Substitutions in a minibinder against a deazaflavin-dependent oxidoreductase

The target is a nitroreductase family deazaflavin-dependent oxidoreductase from Chloroflexota.

Target sequence: MLTRILLSRPIIRILMRIHIFVYRYSKGRLLGSVQGRPVVLLTTTGRKTGRLHTVPLGAVEDGDNYAVVASNGGRDRHPAWFLNIVSDPGARIEVGDRTIDVSAILTQGSESNRLGLQFPWLKRYKERTERQIPVILLKSVT

Starting binder: DDIEEEIEKAAEILIRLIILLALIEEFKDNEEERERLRKELREEFEKHEEKLEKLFVFLIELAKNADGDDSMYVIMSLQLVIKLFEFMKKEEKK

Computed backbone of the complex, before any changes:
């Protein structure tokens, strides 16, 4: 009972704001990685509002690019940022003190499988939801 | 609603104190500025200690039940609170 109230979307948004502010202020020196993996701040354009939407995401490196997964905590709904990039694949990531303009690519087939294997937690989430969890390549446009 | 407001206020305080802590590390070769920042951190921490303790307990409870991506946000917020408390505990021994 208390768990549902405590894990509400407003509470999670507050925690995200802590993460984003501290990440940006410290230029990624604080909260810039989790378990040895980089954390990126992904900024997308809201498809209905045109407003910028920023979320911290654990990422994996793929050459000069980054990959992320739209796991949304294993929930049955896609995260808002995924819907935004479907509408407008132009996005921006912050990686440490760097800001990189990217084009978001929804991967398919063997590329999706290859990149997905680099997210150890993804197997657990696929067992918990019927939703296919998108694997997104964030390809630098510069 | 009341809990959301309390958490938001505590979050603003935490952010401010973590920034002070980061600044203290940046000025490690300037003892006068470090001491000024340590004094400011101490005063703000003591002023808001109860709110920060409530946030700590709240984050512990979230961590027991958080799953997926939410777990990352909860754990990383908790790490910041722990970092602050450990720093202040060392300051009390000096």
């Amino acid at each position: 009972m208390l768990t549902r109230i405590l894990l509400s979307r407003p509470i999670i948004r507050i925690l995200m704001r802590i993460h984003i502010f501290v990440y940006r202020y410290s230029k990624g020196r604080l909260l810039g990685s989790v378990q040895g993996r980089p954390v990126v701040l992904l900024t997308t354009t809201g498809r209905k509002t045109g407003r910028l939407h920023t979320v911290p995401l654990g990422a994996v490196e793929d050459g000069d690019n980054y990959a992320v997964v739209a796991s949304n905590g294993g929930r049955d709904r896609h995260p808002a940022w995924f819907l935004n990039i479907v509408s407008d694949p132009g996005a921006r990531i912050e990686v440490g003190d760097r800001t990189i303009d990217v084009s978001a690519i929804l991967t398919q087939g063997s590329e999706s499988n290859r990149l997905g294997l680099q997210f150890p937690w993804l197997k657990r989430y696929k067992e918990r939801t019927e939703r296919q969890i998108p694997v997104i390549l964030l390809k630098s446009v510069t | 609603d009341d809990i959301e407001e309390e958490i938001e206020k505590a979050a603003e305080i935490l952010i401010r104190l973590i920034i002070l802590l980061a600044l203290i590390e940046e000025f490690k070769d300037n003892e006068e500025e470090r001491e000024r920042l340590r004094k400011e951190l101490r005063e703000e921490f003591e002023k808001h200690e109860e709110k920060l303790e409530k946030l700590f307990v709240f984050l512990i409870e979230l961590a027991k039940n958080a799953d997926g991506d939410d777990s990352m946000y909860v754990i990383m917020s908790l790490q910041l609170v722990i970092k602050l408390f450990e720093f202040m505990k060392k300051e009390e021994k000096k």

All structures and binding outcomes here come from computational prediction, and none is measured.

E12D is predicted to be beneficial. In the binder's first helix, E12 has no lasting contact with the target, whereas D12 forms a salt bridge with target R17. The shorter side chain may hold its charge in a better position. Binder L14 also picks up target I18. This variant becomes the reference.

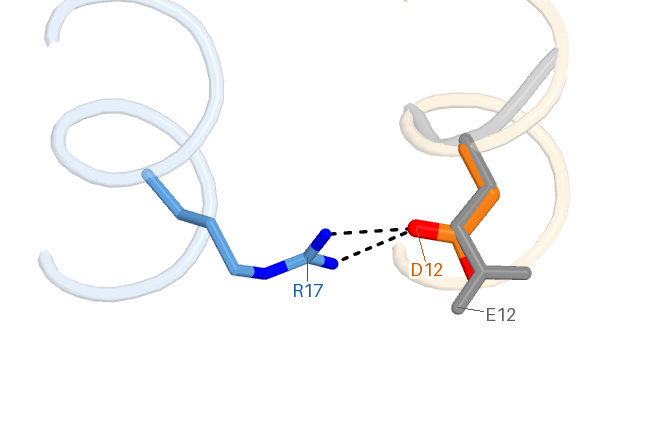
E12D beside target R17, with the old side chain in gray, the new one in orange and target residues in blue. These views use one predicted model apiece and draw its polar contacts as dashes; the text goes by what most predictions agree on, which may be fewer bonds.

I7G+E8D+L62I is much less likely to bind, by the model. Binder I7 lies against target I11 and I14, but glycine only grazes I14. In the second helix, position 62 keeps target L6 and loses target L7, while D8 preserves the salt bridge to target R17. Thinner hydrophobic packing and glycine's poor helix propensity are plausible causes, though neither is tested alone.

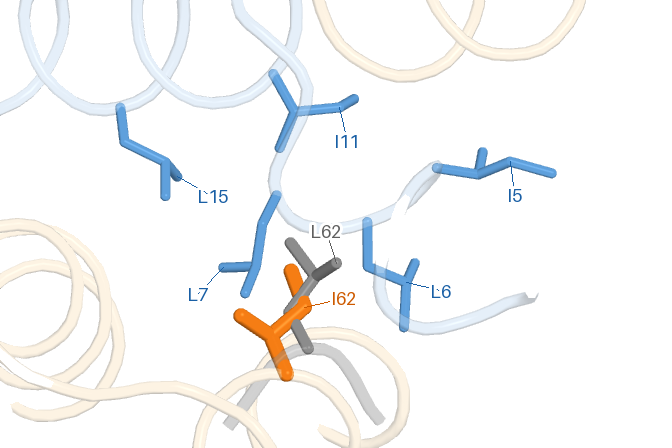
L62I with target I5, L6, L7, I11 and L15.

I7L+E8D+I19V is predicted to be beneficial and becomes the reference. Leucine retains the contacts with target I11 and I14, and valine retains target Y25. D8 gives up packing against target I14 but adds a backbone hydrogen bond to its salt bridge with target R17. That bond may help, although the three substitutions share the credit.

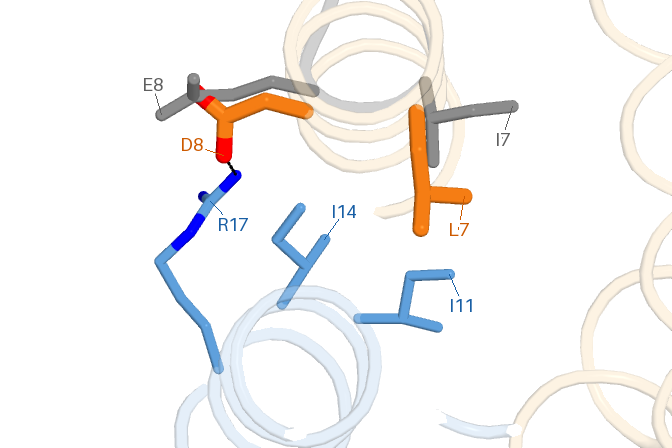
I7L and E8D with target I11, I14 and R17.

S71M is predicted to be neutral, so the reference stands. Neither side chain at this third-helix position contacts the target consistently. Contacts shift between binder L62 and N65 and the target's N-terminus, suggesting that this edge of the interface is loosely defined.

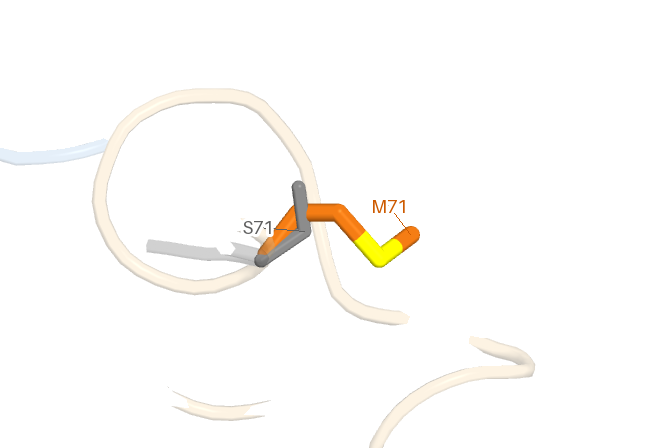
S71M, with no target residue near enough to draw.

For M72P, the prediction is strongly deleterious. Binder M72 reaches from the third helix to target H19, V34, P56 and L57, and proline holds none of them. A long, flexible hydrophobic side chain seems well suited to this pocket. Proline also lacks a backbone NH and may distort the helix.

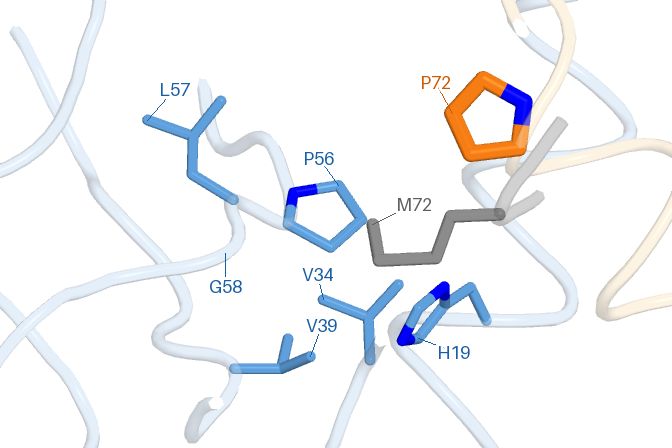
M72P with target H19, V34, V39, P56, L57 and G58.

The model makes G68T+D70P+V74F far less likely to bind. It finds no reliable placement for this variant, so the new contacts are unknown. In the reference, the binder's loop residue G68 makes a backbone hydrogen bond to target Y125, D70 pairs with target R75, and both D70 and V74 touch target L7. Stiffening the turn, removing the charge or adding bulk could each be responsible.

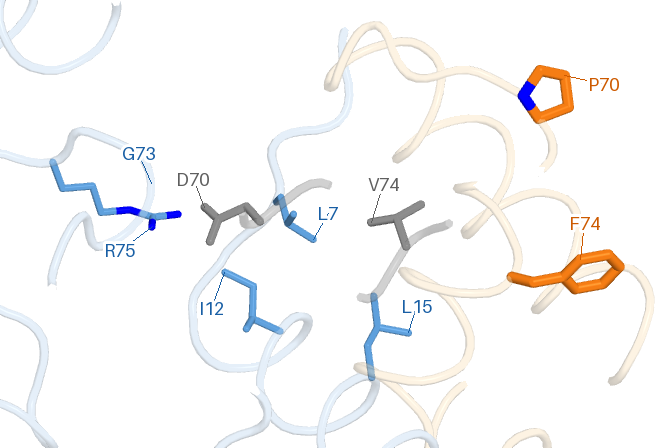
D70P and V74F, overlaid on the reference pose, with target L7, I12, L15, G73 and R75.

L23F+N65A+D69G is predicted to be deleterious. Binder D69, at the start of the third helix, hydrogen-bonds to target S71 and the backbone of target G73 and rests against target W121. Glycine loses all of these, keeping only a backbone bond to target Y125. A65 trades a hydrogen bond to target R4 for contact with target T3, and position 23 loses a marginal touch on target Y25. The dismantled aspartate network is the likeliest explanation.

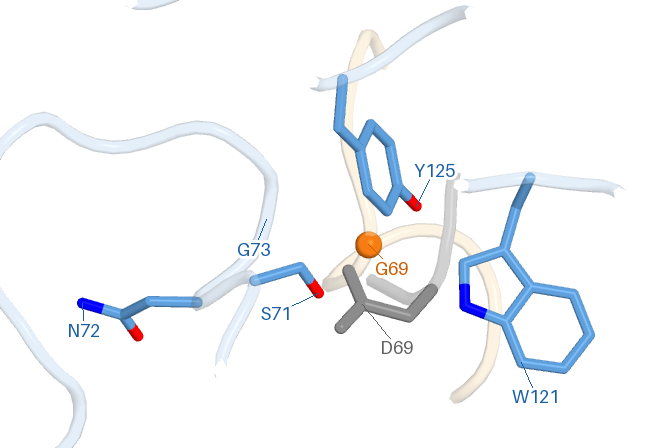
D69G with target S71, N72, G73, W121 and Y125.

With E4I+N65A+M72P, predicted binding becomes much less likely. No dependable pose emerges to show what replaces the contacts of binder E4 with target P10, N65 with target R4, or M72 with its pocket. M72P is very costly alone and could account for the result.

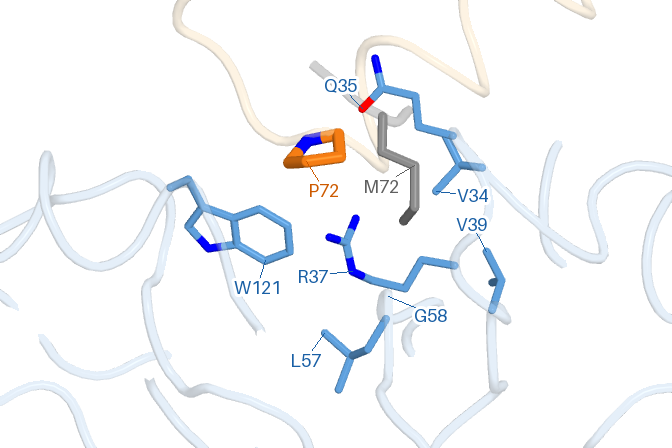
M72P, overlaid on the reference pose, with target V34, Q35, R37, V39, L57, G58 and W121.

L14M+D69E+V74A is predicted to be strongly deleterious. Binder position 14 loses target I18. E69 still bonds to target S71 and Y125 but loses target G73 and W121, suggesting that the right charge cannot make up for the extra length. A74 leaves target L7 and only brushes target L15. Any of these losses may contribute.

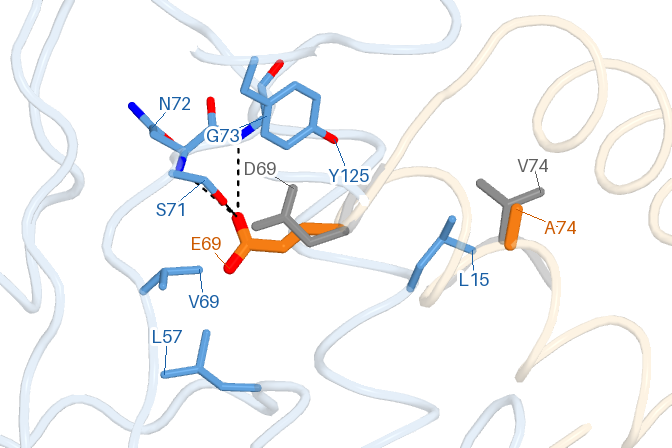
D69E and V74A with target L15, L57, V69, S71, N72, G73 and Y125.

By the model, D8E+F58H+L59W is far less likely to bind. Its pose is too uncertain to assign contacts. In the reference, binder D8 engages target R17, F58 covers target I5 and I11, and L59 meets target L15. Since E8 is tolerated in earlier designs, suspicion falls on placing polar histidine and bulky tryptophan against this aliphatic surface.

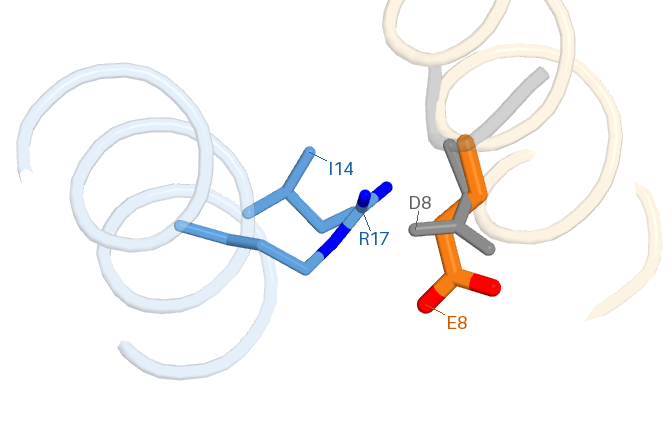
D8E, overlaid on the reference pose, with target I14 and R17.

L7V+A11F+Y73V has a large deleterious effect in the prediction. Binder Y73 spans target I12, L15, M16 and P56 and hydrogen-bonds to the P56 backbone, while valine retains only L15 and M16. Binder V7 loses target I14. F11 adds target L15 to its contact with target I18, but binder D12 loses its salt bridge to target R17. The missing tyrosine probably matters, and the phenylalanine may also displace the first helix.

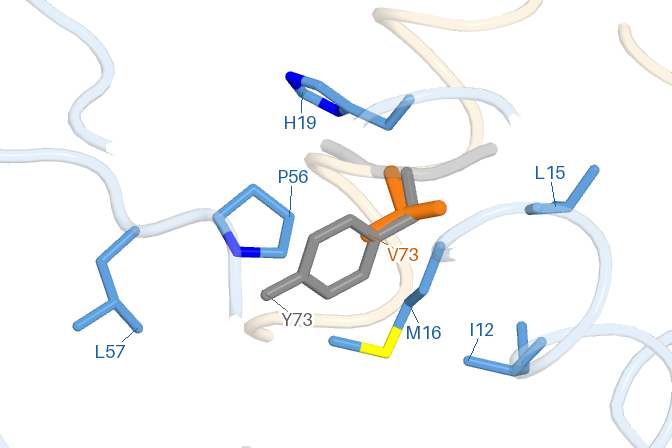
Y73V with target I12, L15, M16, H19, P56 and L57.

V57E+M76A+V81F is more likely to bind, by the model, and becomes the reference. Binder positions 57 and 81 have no stable target contact before or after. In the third helix, A76 keeps target H19 and L31 but gives up target V34. Elsewhere, binder D8 regains target I14, binder F58 and L62 gain target L6, and binder L7 loses target I11 and I14. A smaller residue at 76 might let the helices settle differently, but the contacts do not clearly explain the gain.

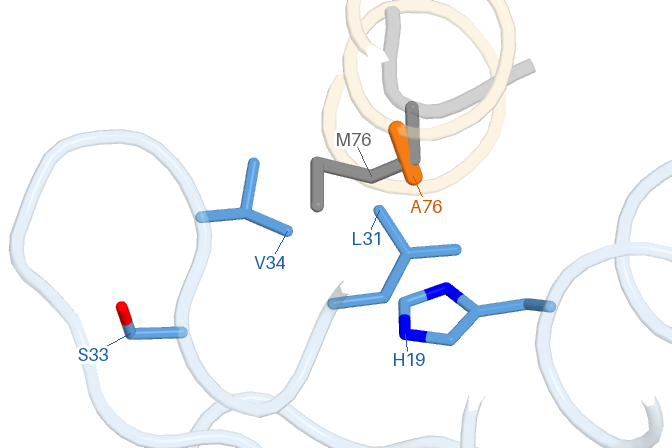
M76A with target H19, L31, S33 and V34.

The predicted effect of D12N+L62A+A66I is neutral, leaving the reference unchanged. N12 replaces the salt bridge to target R17 with a hydrogen bond. A62 loses target L6 and most of its contact with target L7, while I66, in the binder's loop, now packs against that leucine. Hydrophobic bulk at 66 may compensate for its removal at 62.

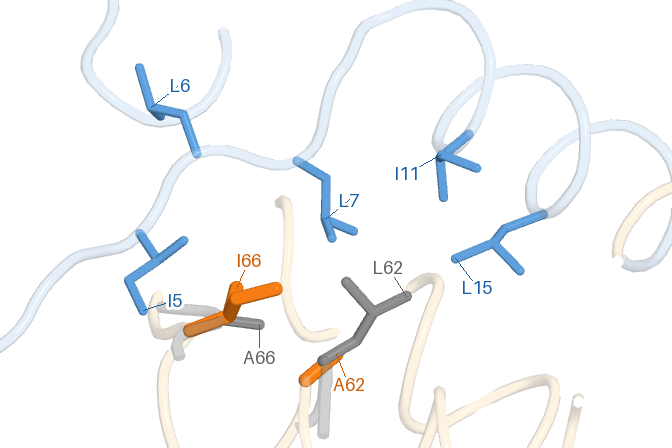
L62A and A66I with target I5, L6, L7, I11 and L15.

N65A+M72P+L80E is predicted to be highly deleterious. P72 only skims target H19 and V34, where methionine contacts target V34, P56 and L57. E80 keeps target V22 but loses target L31, and brings a charge to a nonpolar patch. A65 exchanges a hydrogen bond to target T3 for contact with target L2. The proline may be sufficient explanation, so the cost of the other two is unknown.

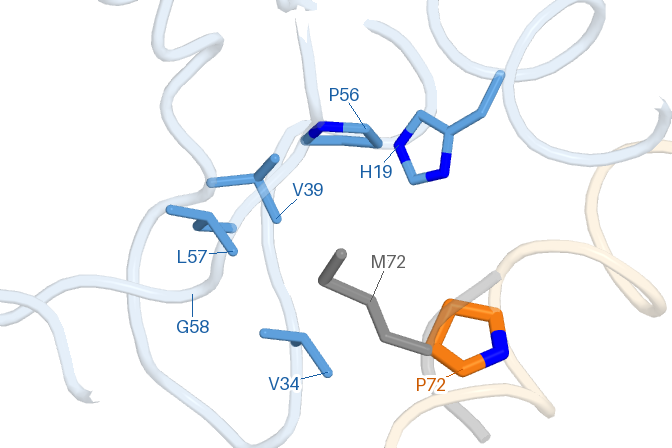
M72P with target H19, V34, V39, P56, L57 and G58.

L14A makes the design much less likely to bind, by the model. Binder L14 packs against target I18, which alanine cannot reach. The effect is large for so small a contact, so leucine may also support the binder's own helix packing. Methionine loses the same contact, suggesting that shape matters as well as hydrophobicity.

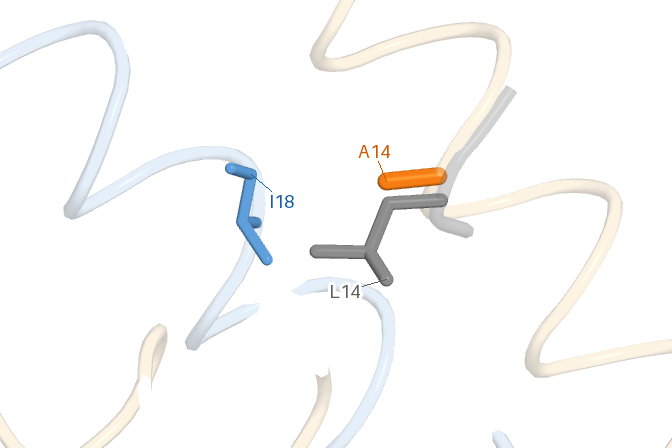
L14A beside target I18.

E4I+D70E+M72P is strongly deleterious in the prediction. Binder I4 still touches target P10, and E70 keeps the salt bridge to target R75. P72 loses target P56 and L57 and scarcely reaches target V34, which again points to the vacated methionine pocket.

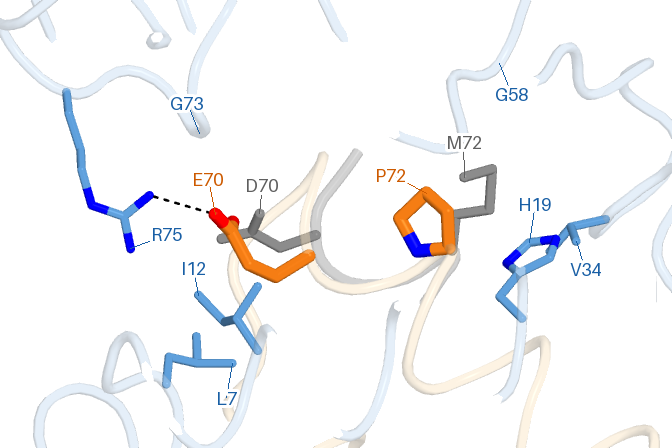
D70E and M72P with target L7, I12, H19, V34, G58, G73 and R75.

The best design carries I7L+E8D+E12D+I19V+V57E+M76A+V81F. It is predicted to be far more likely to bind than the start, and its interface is modelled with confidence.

Final binder: DDIEEELDKAADILIRLIVLLALIEEFKDNEEERERLRKELREEFEKHEEKLEKLFEFLIELAKNADGDDSMYVIASLQLFIKLFEFMKKEEKK

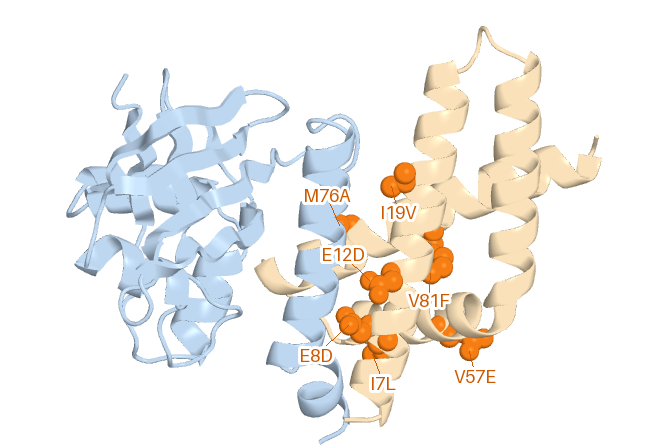
The final complex, with the target in pale blue, the binder in pale orange and side chains that differ from the start as orange spheres.

The predictions favor a binder that covers the target's hydrophobic N-terminal helical region and anchors beside it. Single substitutions give the clearest evidence: methionine at binder 72 for target V34, P56 and L57, leucine at 14 for target I18, and aspartate over glutamate at 12 for target R17. Combined substitutions suggest keeping tyrosine at 73 for its packing and its bond to the target P56 backbone, and the short carboxylate at 69 for target S71 and G73.

Around these, the modelled interface uses nonpolar side chains at binder 58, 59 and 80, and bulk at either 62 or 66, with alanine sufficing at 76. Acidic residues at binder 8, 67 and 70 meet the target's arginines R17, R124, R128 and R75. The predictions argue against proline at 72 and alanine at 14 and, less directly, against glycine at 7, proline at 70, a smaller residue at 73, and polar or oversized side chains on the hydrophobic face.